# Designing a minibinder against a cation diffusion facilitator

The target is a cation diffusion facilitator family transporter from Betaproteobacteria, possibly just one domain of it.

Target sequence: MHDLMDGAADEETVEAIRQTLLTTPGVYALHDLRTRKMGDLIVVDVHLEVDDRINVVAGHDIAVTARQRVMQQHPVLDVMTHVDPVTLNPSQG

Starting minibinder: MTARERAIRREREHLRDLRVVLRRARRELRKLQRAKDRGSPKVRREIREFLRFIRRYRRMIREAKARIARLEAQ

Predicted starting complex, target first:
Amino acid sequence: MHDLMDGAADEETVEAIRQTLLTTPGVYALHDLRTRKMGDLIVVDVHLEVDDRINVVAGHDIAVTARQRVMQQHPVLDVMTHVDPVTLNPSQG
Amino acid sequence: MTARERAIRREREHLRDLRVVLRRARRELRKLQRAKDRGSPKVRREIREFLRFIRRYRRMIREAKARIARLEAQ
């Protein structure tokens, strides 16, 4: 068994979780994705970047959907999401 | 459907999701409590973490139930 304080999930699992989050409708990008093991399950903390023009309910629903998708597809106990509104402005659009 | 009815539906969906998480956490806690190495510092720390997690989810469930009850009484 690995040392206690450094219980991050393996790279393959982290990358799979990242892709589930990024493919969630309404998630533009993410940052500060952190994982740790709790027993046989994983706890995830992440910042989800969403369009700053959507309303609060829409932002909340995106985060709920992202969390549900991760918990359904991976051995994840819970996902702590932080919704970060960002300006989606294509350069020279 | 009214805004109140939509709020109740959303709260019930949230409550259902919280209960799923709580069941998973309790299952994992029981595995740790029955483990042969349950007295080790590592497993004891994991047990404490699951107990804190379960307490938080139980509180969230109580709060969701209270919000539903208030909405239904209106």

Every structure and outcome here is a computed prediction, and none comes from an experiment.

## The binder's second helix, near target Met38 and Gly39

Does F50R help the starting design, hurt it, or make no difference?

It hurts predicted binding. The binder's Phe50 rests against the target's Met38, on a strand, and Gly39, in the adjoining loop. Arginine keeps only the Met38 contact, and a hydrogen bond from binder Asp17 to target Gln68 also disappears. A long, charged side chain probably suits this nonpolar spot poorly. The starting design remains the best design so far.

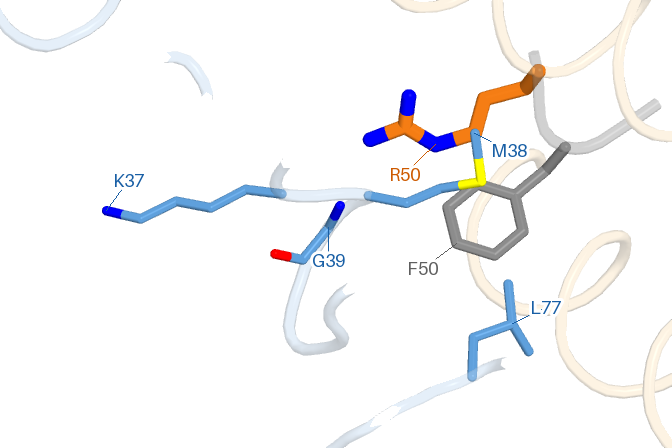
F50R near target Lys37, Met38, Gly39 and Leu77, with the old side chain in gray, the new one in orange and target residues in blue. Each close-up shows one of several predicted models, with close polar atoms joined by dashes; the description keeps to bonds found in a majority of the models.

Is F50N a better binder, a worse one, or equivalent?

It is predicted to be equivalent, and Phe50 stays. Asparagine gives up the same contacts as arginine, but other binder residues seem to compensate: Leu32 touches target Gly39, Glu46 hydrogen-bonds to that glycine's backbone, and Phe53 reaches target Val43. Position 50 apparently need not be aromatic if its side chain is compact.

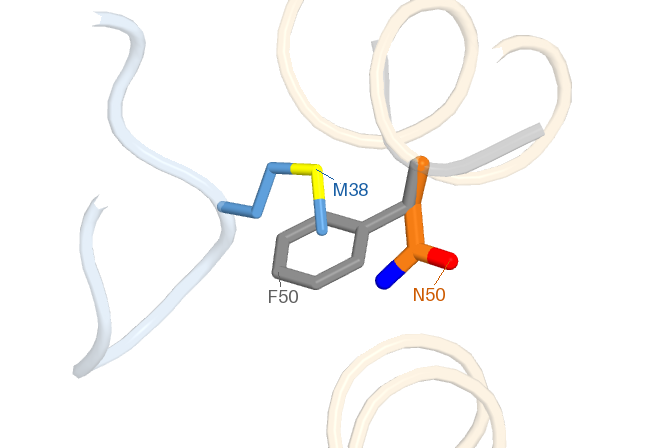
F50N beside target Met38, with the old binder laid onto the new pose.

Does R45L damage binding to the target?

It doesn't; predicted binding is stable. Neither arginine nor leucine at binder position 45 makes a lasting contact with the target, which may be why trading a charge for a nonpolar group matters so little. The mutation is not kept.

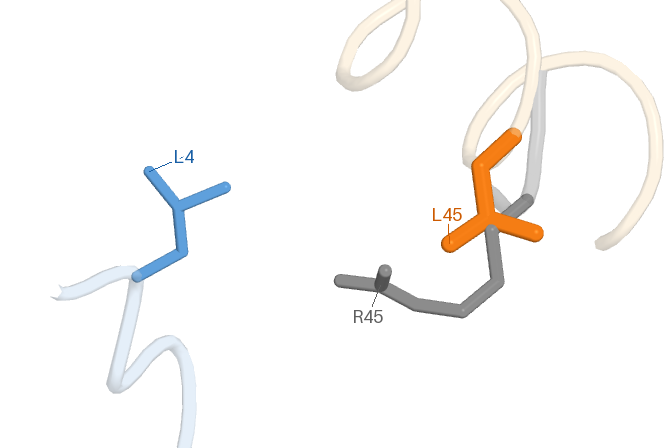
R45L, shown with target Leu4.

Does E46D help, hurt, or leave things level?

It helps predicted binding, and this variant becomes the best design so far. The binder's Glu46 only grazes target Gly39, and aspartate, with the same charge on a shorter side chain, does likewise. The hydrogen bond from binder Asp17 to target Gln68 is lost. These contacts do not explain the gain.

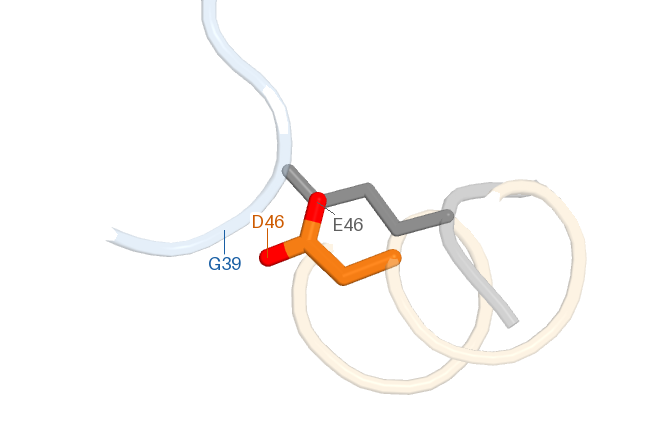
E46D beside target Gly39.

## Both binder helices, from target Val57 to Asp78

With Asp46 in place, does V21W make a better, worse or equivalent binder?

It makes a much worse one in the prediction, so Val21 stays. This valine, on the binder's first helix, sits against Leu77 in a target loop. With tryptophan, the binder can no longer be placed reliably on the target. A likely reading is that the spot suits a small nonpolar group and has no room for a double ring.

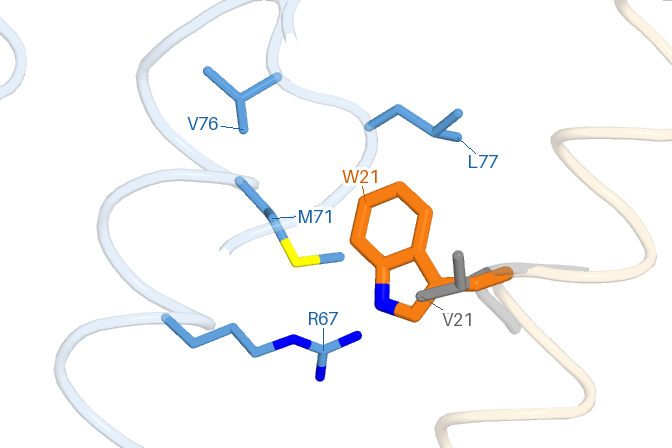
V21W laid onto the earlier design's pose, with target Arg67, Met71, Val76 and Leu77.

Is R10K harmful to binding?

It is; predicted binding suffers badly, and the mutation is dropped. The binder's Arg10, early in the first helix, lies against target Val57 and forms a salt bridge with target Asp61. Lysine keeps the positive charge but makes neither contact, touching target His60 instead. Arginine's longer reach may matter in this particular design, though that need not make it essential in others.

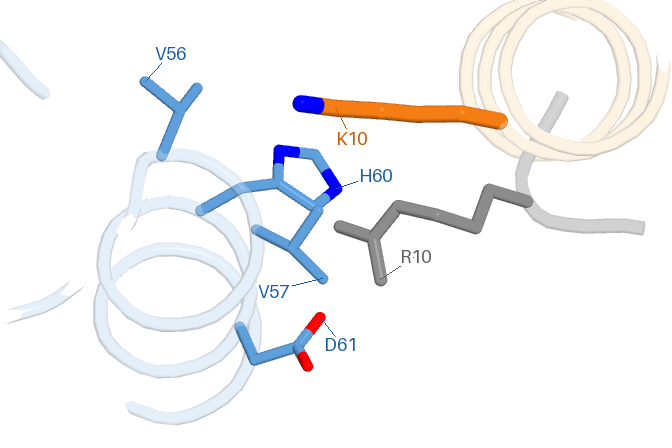
R10K among target Val56, Val57, His60 and Asp61.

Is Y57K helpful, harmful or neutral?

It is predicted to be neutral, and tyrosine is retained. The binder's Tyr57, on the second helix, hydrogen-bonds to the target's Arg67 and Asp78 and also leans on Asp78. Lysine replaces all this with a salt bridge to Asp78, while binder Val21 loses touch with target Leu77. Either long side chain with a polar tip seems able to satisfy the aspartate.

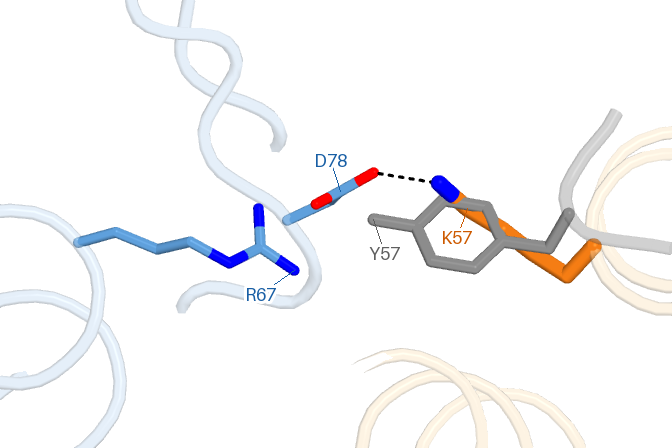
Y57K with target Arg67 and Asp78.

## The target strand carrying Arg36 and Met38

Does E49V give a better binder, a worse one, or an equivalent one?

It gives a far worse predicted binder and is set aside. Glu49, on the binder's second helix, forms a salt bridge with target Arg36. Valine cannot pair with a charge and only brushes target Met38. The binder shifts, its Phe53 leaving target Asp78 as its Val21 arrives there. The salt bridge probably helps hold the helix in position, and valine is also a poor helix former.

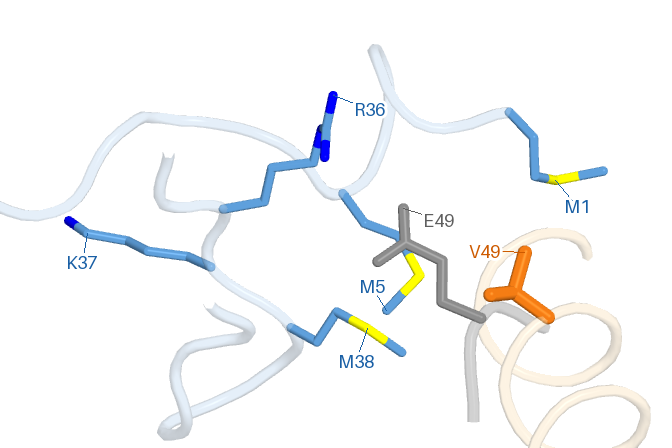
E49V with target Met1, Met5, Arg36, Lys37 and Met38.

Does F50W weaken binding?

It does; predicted binding suffers, and Phe50 stays. In the best design so far, the phenylalanine touches only target Met38, whereas tryptophan also reaches target Met5 and Leu77. The binder moves, bringing its Asp17, Val21 and Lys42 against the target's Arg67, Asp78 and Asp3, respectively, and taking its Phe53 off Asp78.

Extra contacts need not mean a better fit. With arginine also unfavorable and asparagine tolerated, position 50 seems to resist side chains that reach farther than phenylalanine.

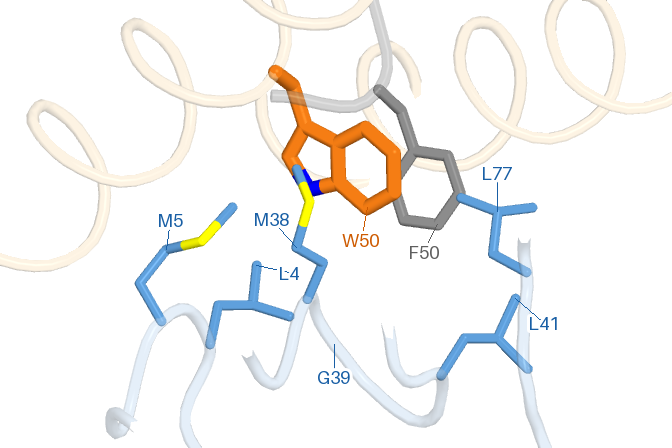
F50W among target Leu4, Met5, Met38, Gly39, Leu41 and Leu77.

## Around target Leu77 and Asp78

Does V21D help, hurt, or change little?

It hurts greatly in the prediction and is rejected. The binder's Val21 contacts target Leu77, and with aspartate there, no trustworthy arrangement of the complex emerges. Aspartate is close to valine in size, but burying a charge against leucine is costly. Together with V21W, this suggests the position needs to be both small and nonpolar.

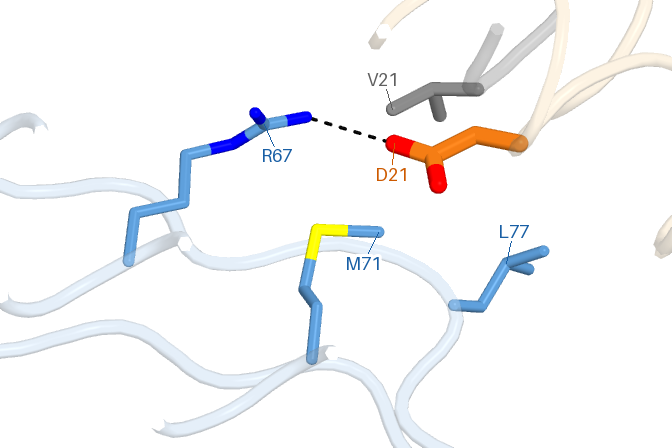
V21D with target Arg67, Met71 and Leu77.

Is R24M better, worse or equivalent as a binder?

It is predicted to be worse, so arginine stays. Arg24, on the binder's first helix, lies along target Leu77 and hydrogen-bonds to the backbone of target Val76. Methionine preserves the nonpolar contact but cannot donate that bond, which is the likely cost. Elsewhere, binder Asp17 regains its hydrogen bond to target Gln68, and binder Arg10 slips off target Val57.

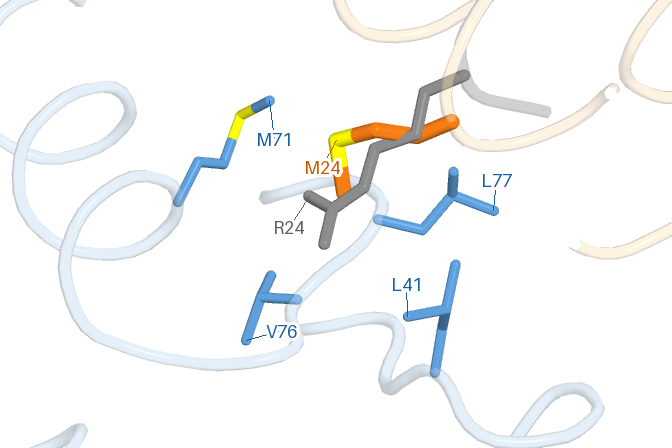
R24M with target Leu41, Met71, Val76 and Leu77.

Does Y57V damage binding?

It does; predicted binding falls sharply, and the mutation is discarded. Valine loses the hydrogen bonds from binder Tyr57 to target Arg67 and Asp78 and makes no stable contact of its own. Binder Arg10 also leaves target Val57. New contacts from binder Val21 to target Met71 and from binder Glu28 to target Asp40 do not make up the difference. Since lysine is tolerated here, reaching Asp78 with a polar group appears to matter more than having a ring.

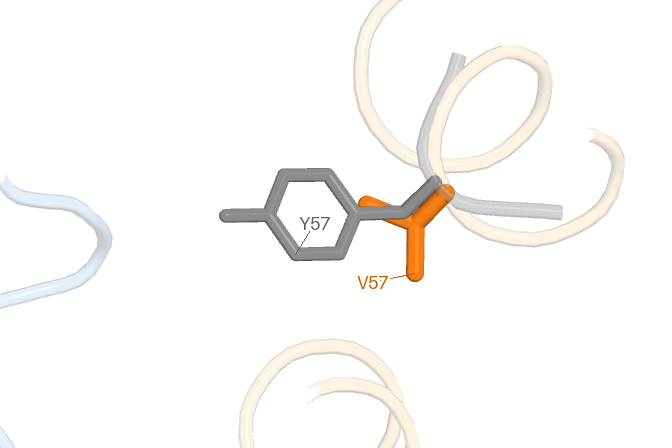
Y57V, with the old binder laid onto the new pose and no target residue near enough to draw.

Is A25I a help, a hindrance, or neutral?

It is predicted to be a severe hindrance, so Ala25 stays. One helical turn from Val21, this binder alanine also touches target Leu77. With isoleucine, the binder's placement becomes uncertain. The helix probably lies so close to the leucine that a methyl group fits and a larger, branched side chain does not.

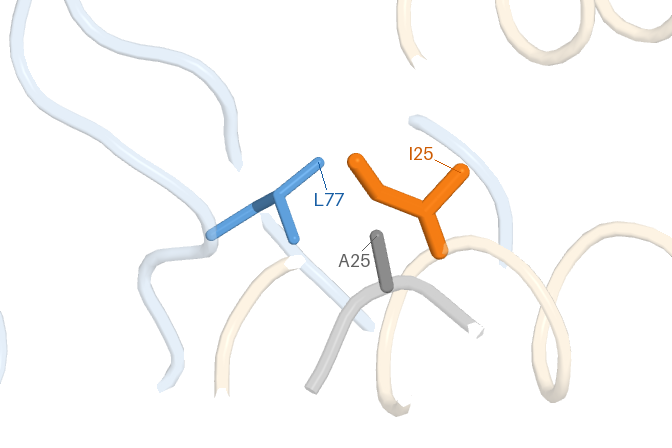
A25I beside target Leu77.

## The target helix carrying His60 and Arg67, and the Gly39 loop

Does D17H produce a better, worse or equivalent binder?

It produces a better predicted binder and joins Asp46 in the best design so far. Asp17, on the binder's first helix, forms a salt bridge with target Arg67. Histidine gives that up, but rests against the target's Arg67 and Met71 and hydrogen-bonds to its Asp78. A ring that can both pack and hydrogen-bond plausibly suits this mixed surface, linking the target's helix and strand.

Other contacts adjust too. Binder Arg10 moves from target Val57 to His60, and binder Val21 takes over from Phe53 in touching target Asp78.

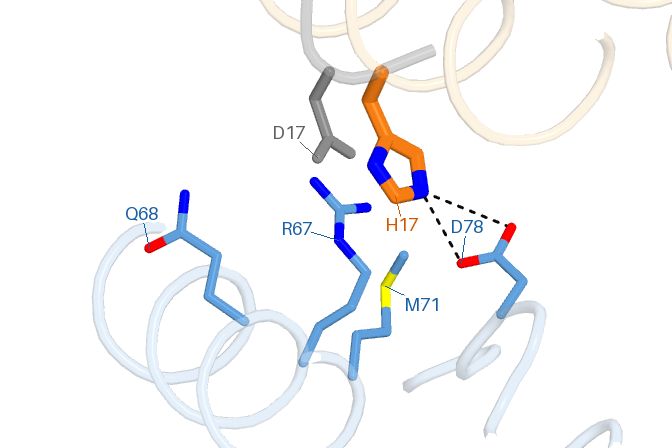
D17H among target Arg67, Gln68, Met71 and Asp78.

With His17 present, does the reversal D46E harm binding?

It doesn't; predicted binding holds steady, and Asp46 is retained. Both acids at this binder position merely skim target Gly39. The earlier advantage of aspartate does not reappear in this step, so it may depend on the rest of the design.

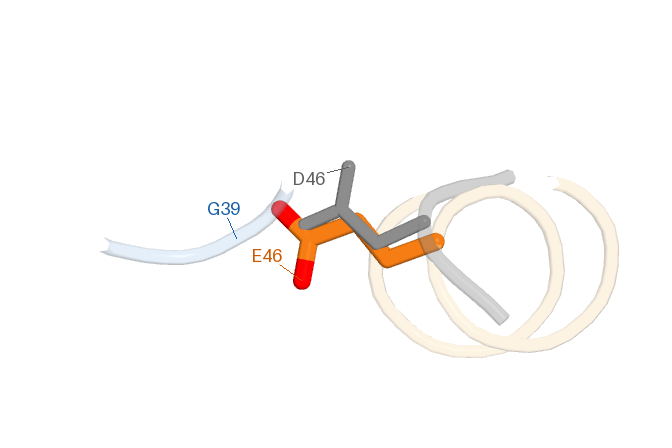
D46E next to target Gly39.

Does E13Q help, hurt, or come out even?

It comes out even in the prediction and is not adopted. Glu13, on the binder's first helix, has no persistent target contact, and the uncharged glutamine makes only a glancing one with target Val64. The charge here seems to matter little.

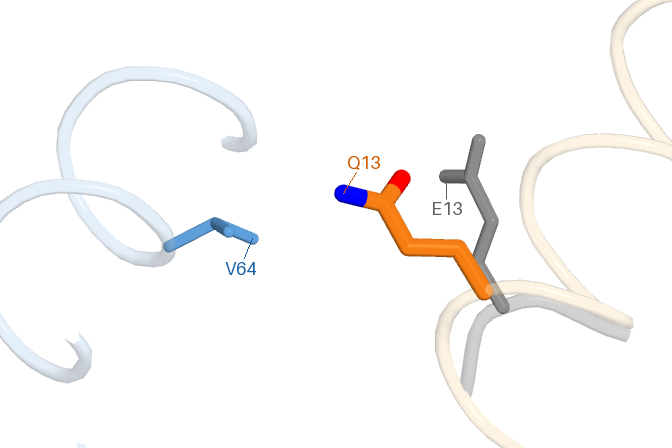
E13Q near target Val64.

Is H14E a better binder, a worse one, or an equal?

It is a predicted equal, so His14 stays. This histidine, on the binder's first helix, has no steady partner on the target. Glutamate forms a salt bridge with target Arg67, while binder Arg10 stops resting on target His60. The two changes may cancel, or an exposed salt bridge may simply be worth little.

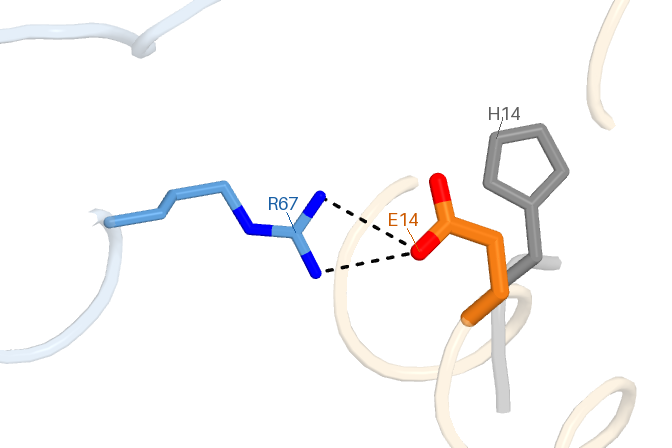
H14E with target Arg67.

Is R10P damaging to binding?

It isn't; predicted binding is stable, though the mutation is not kept. The binder's Arg10 now lies against target His60 and hydrogen-bonds to it, whereas proline hardly reaches it. This is surprising, given the cost of lysine and proline's tendency to disrupt helices. Lysine was tried before D17H, so His17 may have made the binder less reliant on position 10, but the contacts do not settle this.

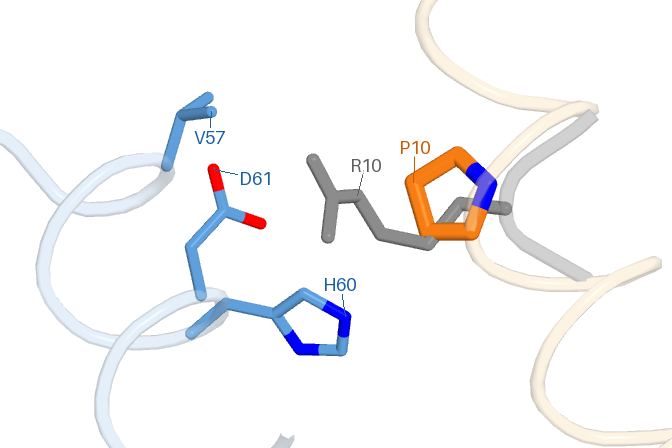
R10P with target Val57, His60 and Asp61.

## What the target wants from a binder

The best design overall carries E46D/D17H. It is predicted to bind far better than the starting design, and its interface is modelled with confidence.

Final sequence: MTARERAIRREREHLRHLRVVLRRARRELRKLQRAKDRGSPKVRRDIREFLRFIRRYRRMIREAKARIARLEAQ

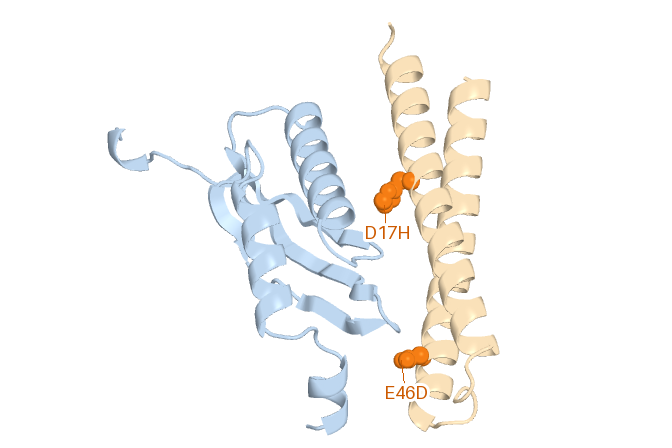
The final complex, with the target in pale blue, the binder in pale orange and the side chains that differ from the start as orange spheres.

The predictions favor a close nonpolar fit around target Leu77, with a small hydrophobic residue at binder position 21 and alanine at 25. Beside them, binder Arg24 adds a hydrogen bond to the backbone of target Val76. Binder Phe53 covers target Met38, Val43 and Leu77, and binder Glu28 touches target Leu41, though neither was varied.

They also favor polar partners for target Asp78: histidine at binder position 17, which packs against target Arg67 and Met71 as well, and a long hydrogen-bond donor such as tyrosine or lysine at binder position 57. Facing target Met38, position 50 accepts phenylalanine or asparagine. Glutamate is preferred to valine at 49, although its salt bridge to target Arg36 is not among the final design's main contacts. Arginine is the cautious choice at 10, while binder positions 13, 14 and 45 tolerate the changes tried, and either acid serves at 46 once His17 is present.

The changes that the predictions disfavor most are extra bulk at binder positions 21 and 25, a negative charge at 21, valine at 49 or 57, and, at least alongside Asp17, lysine at 10. Methionine at 24 and arginine or tryptophan at 50 are also best avoided.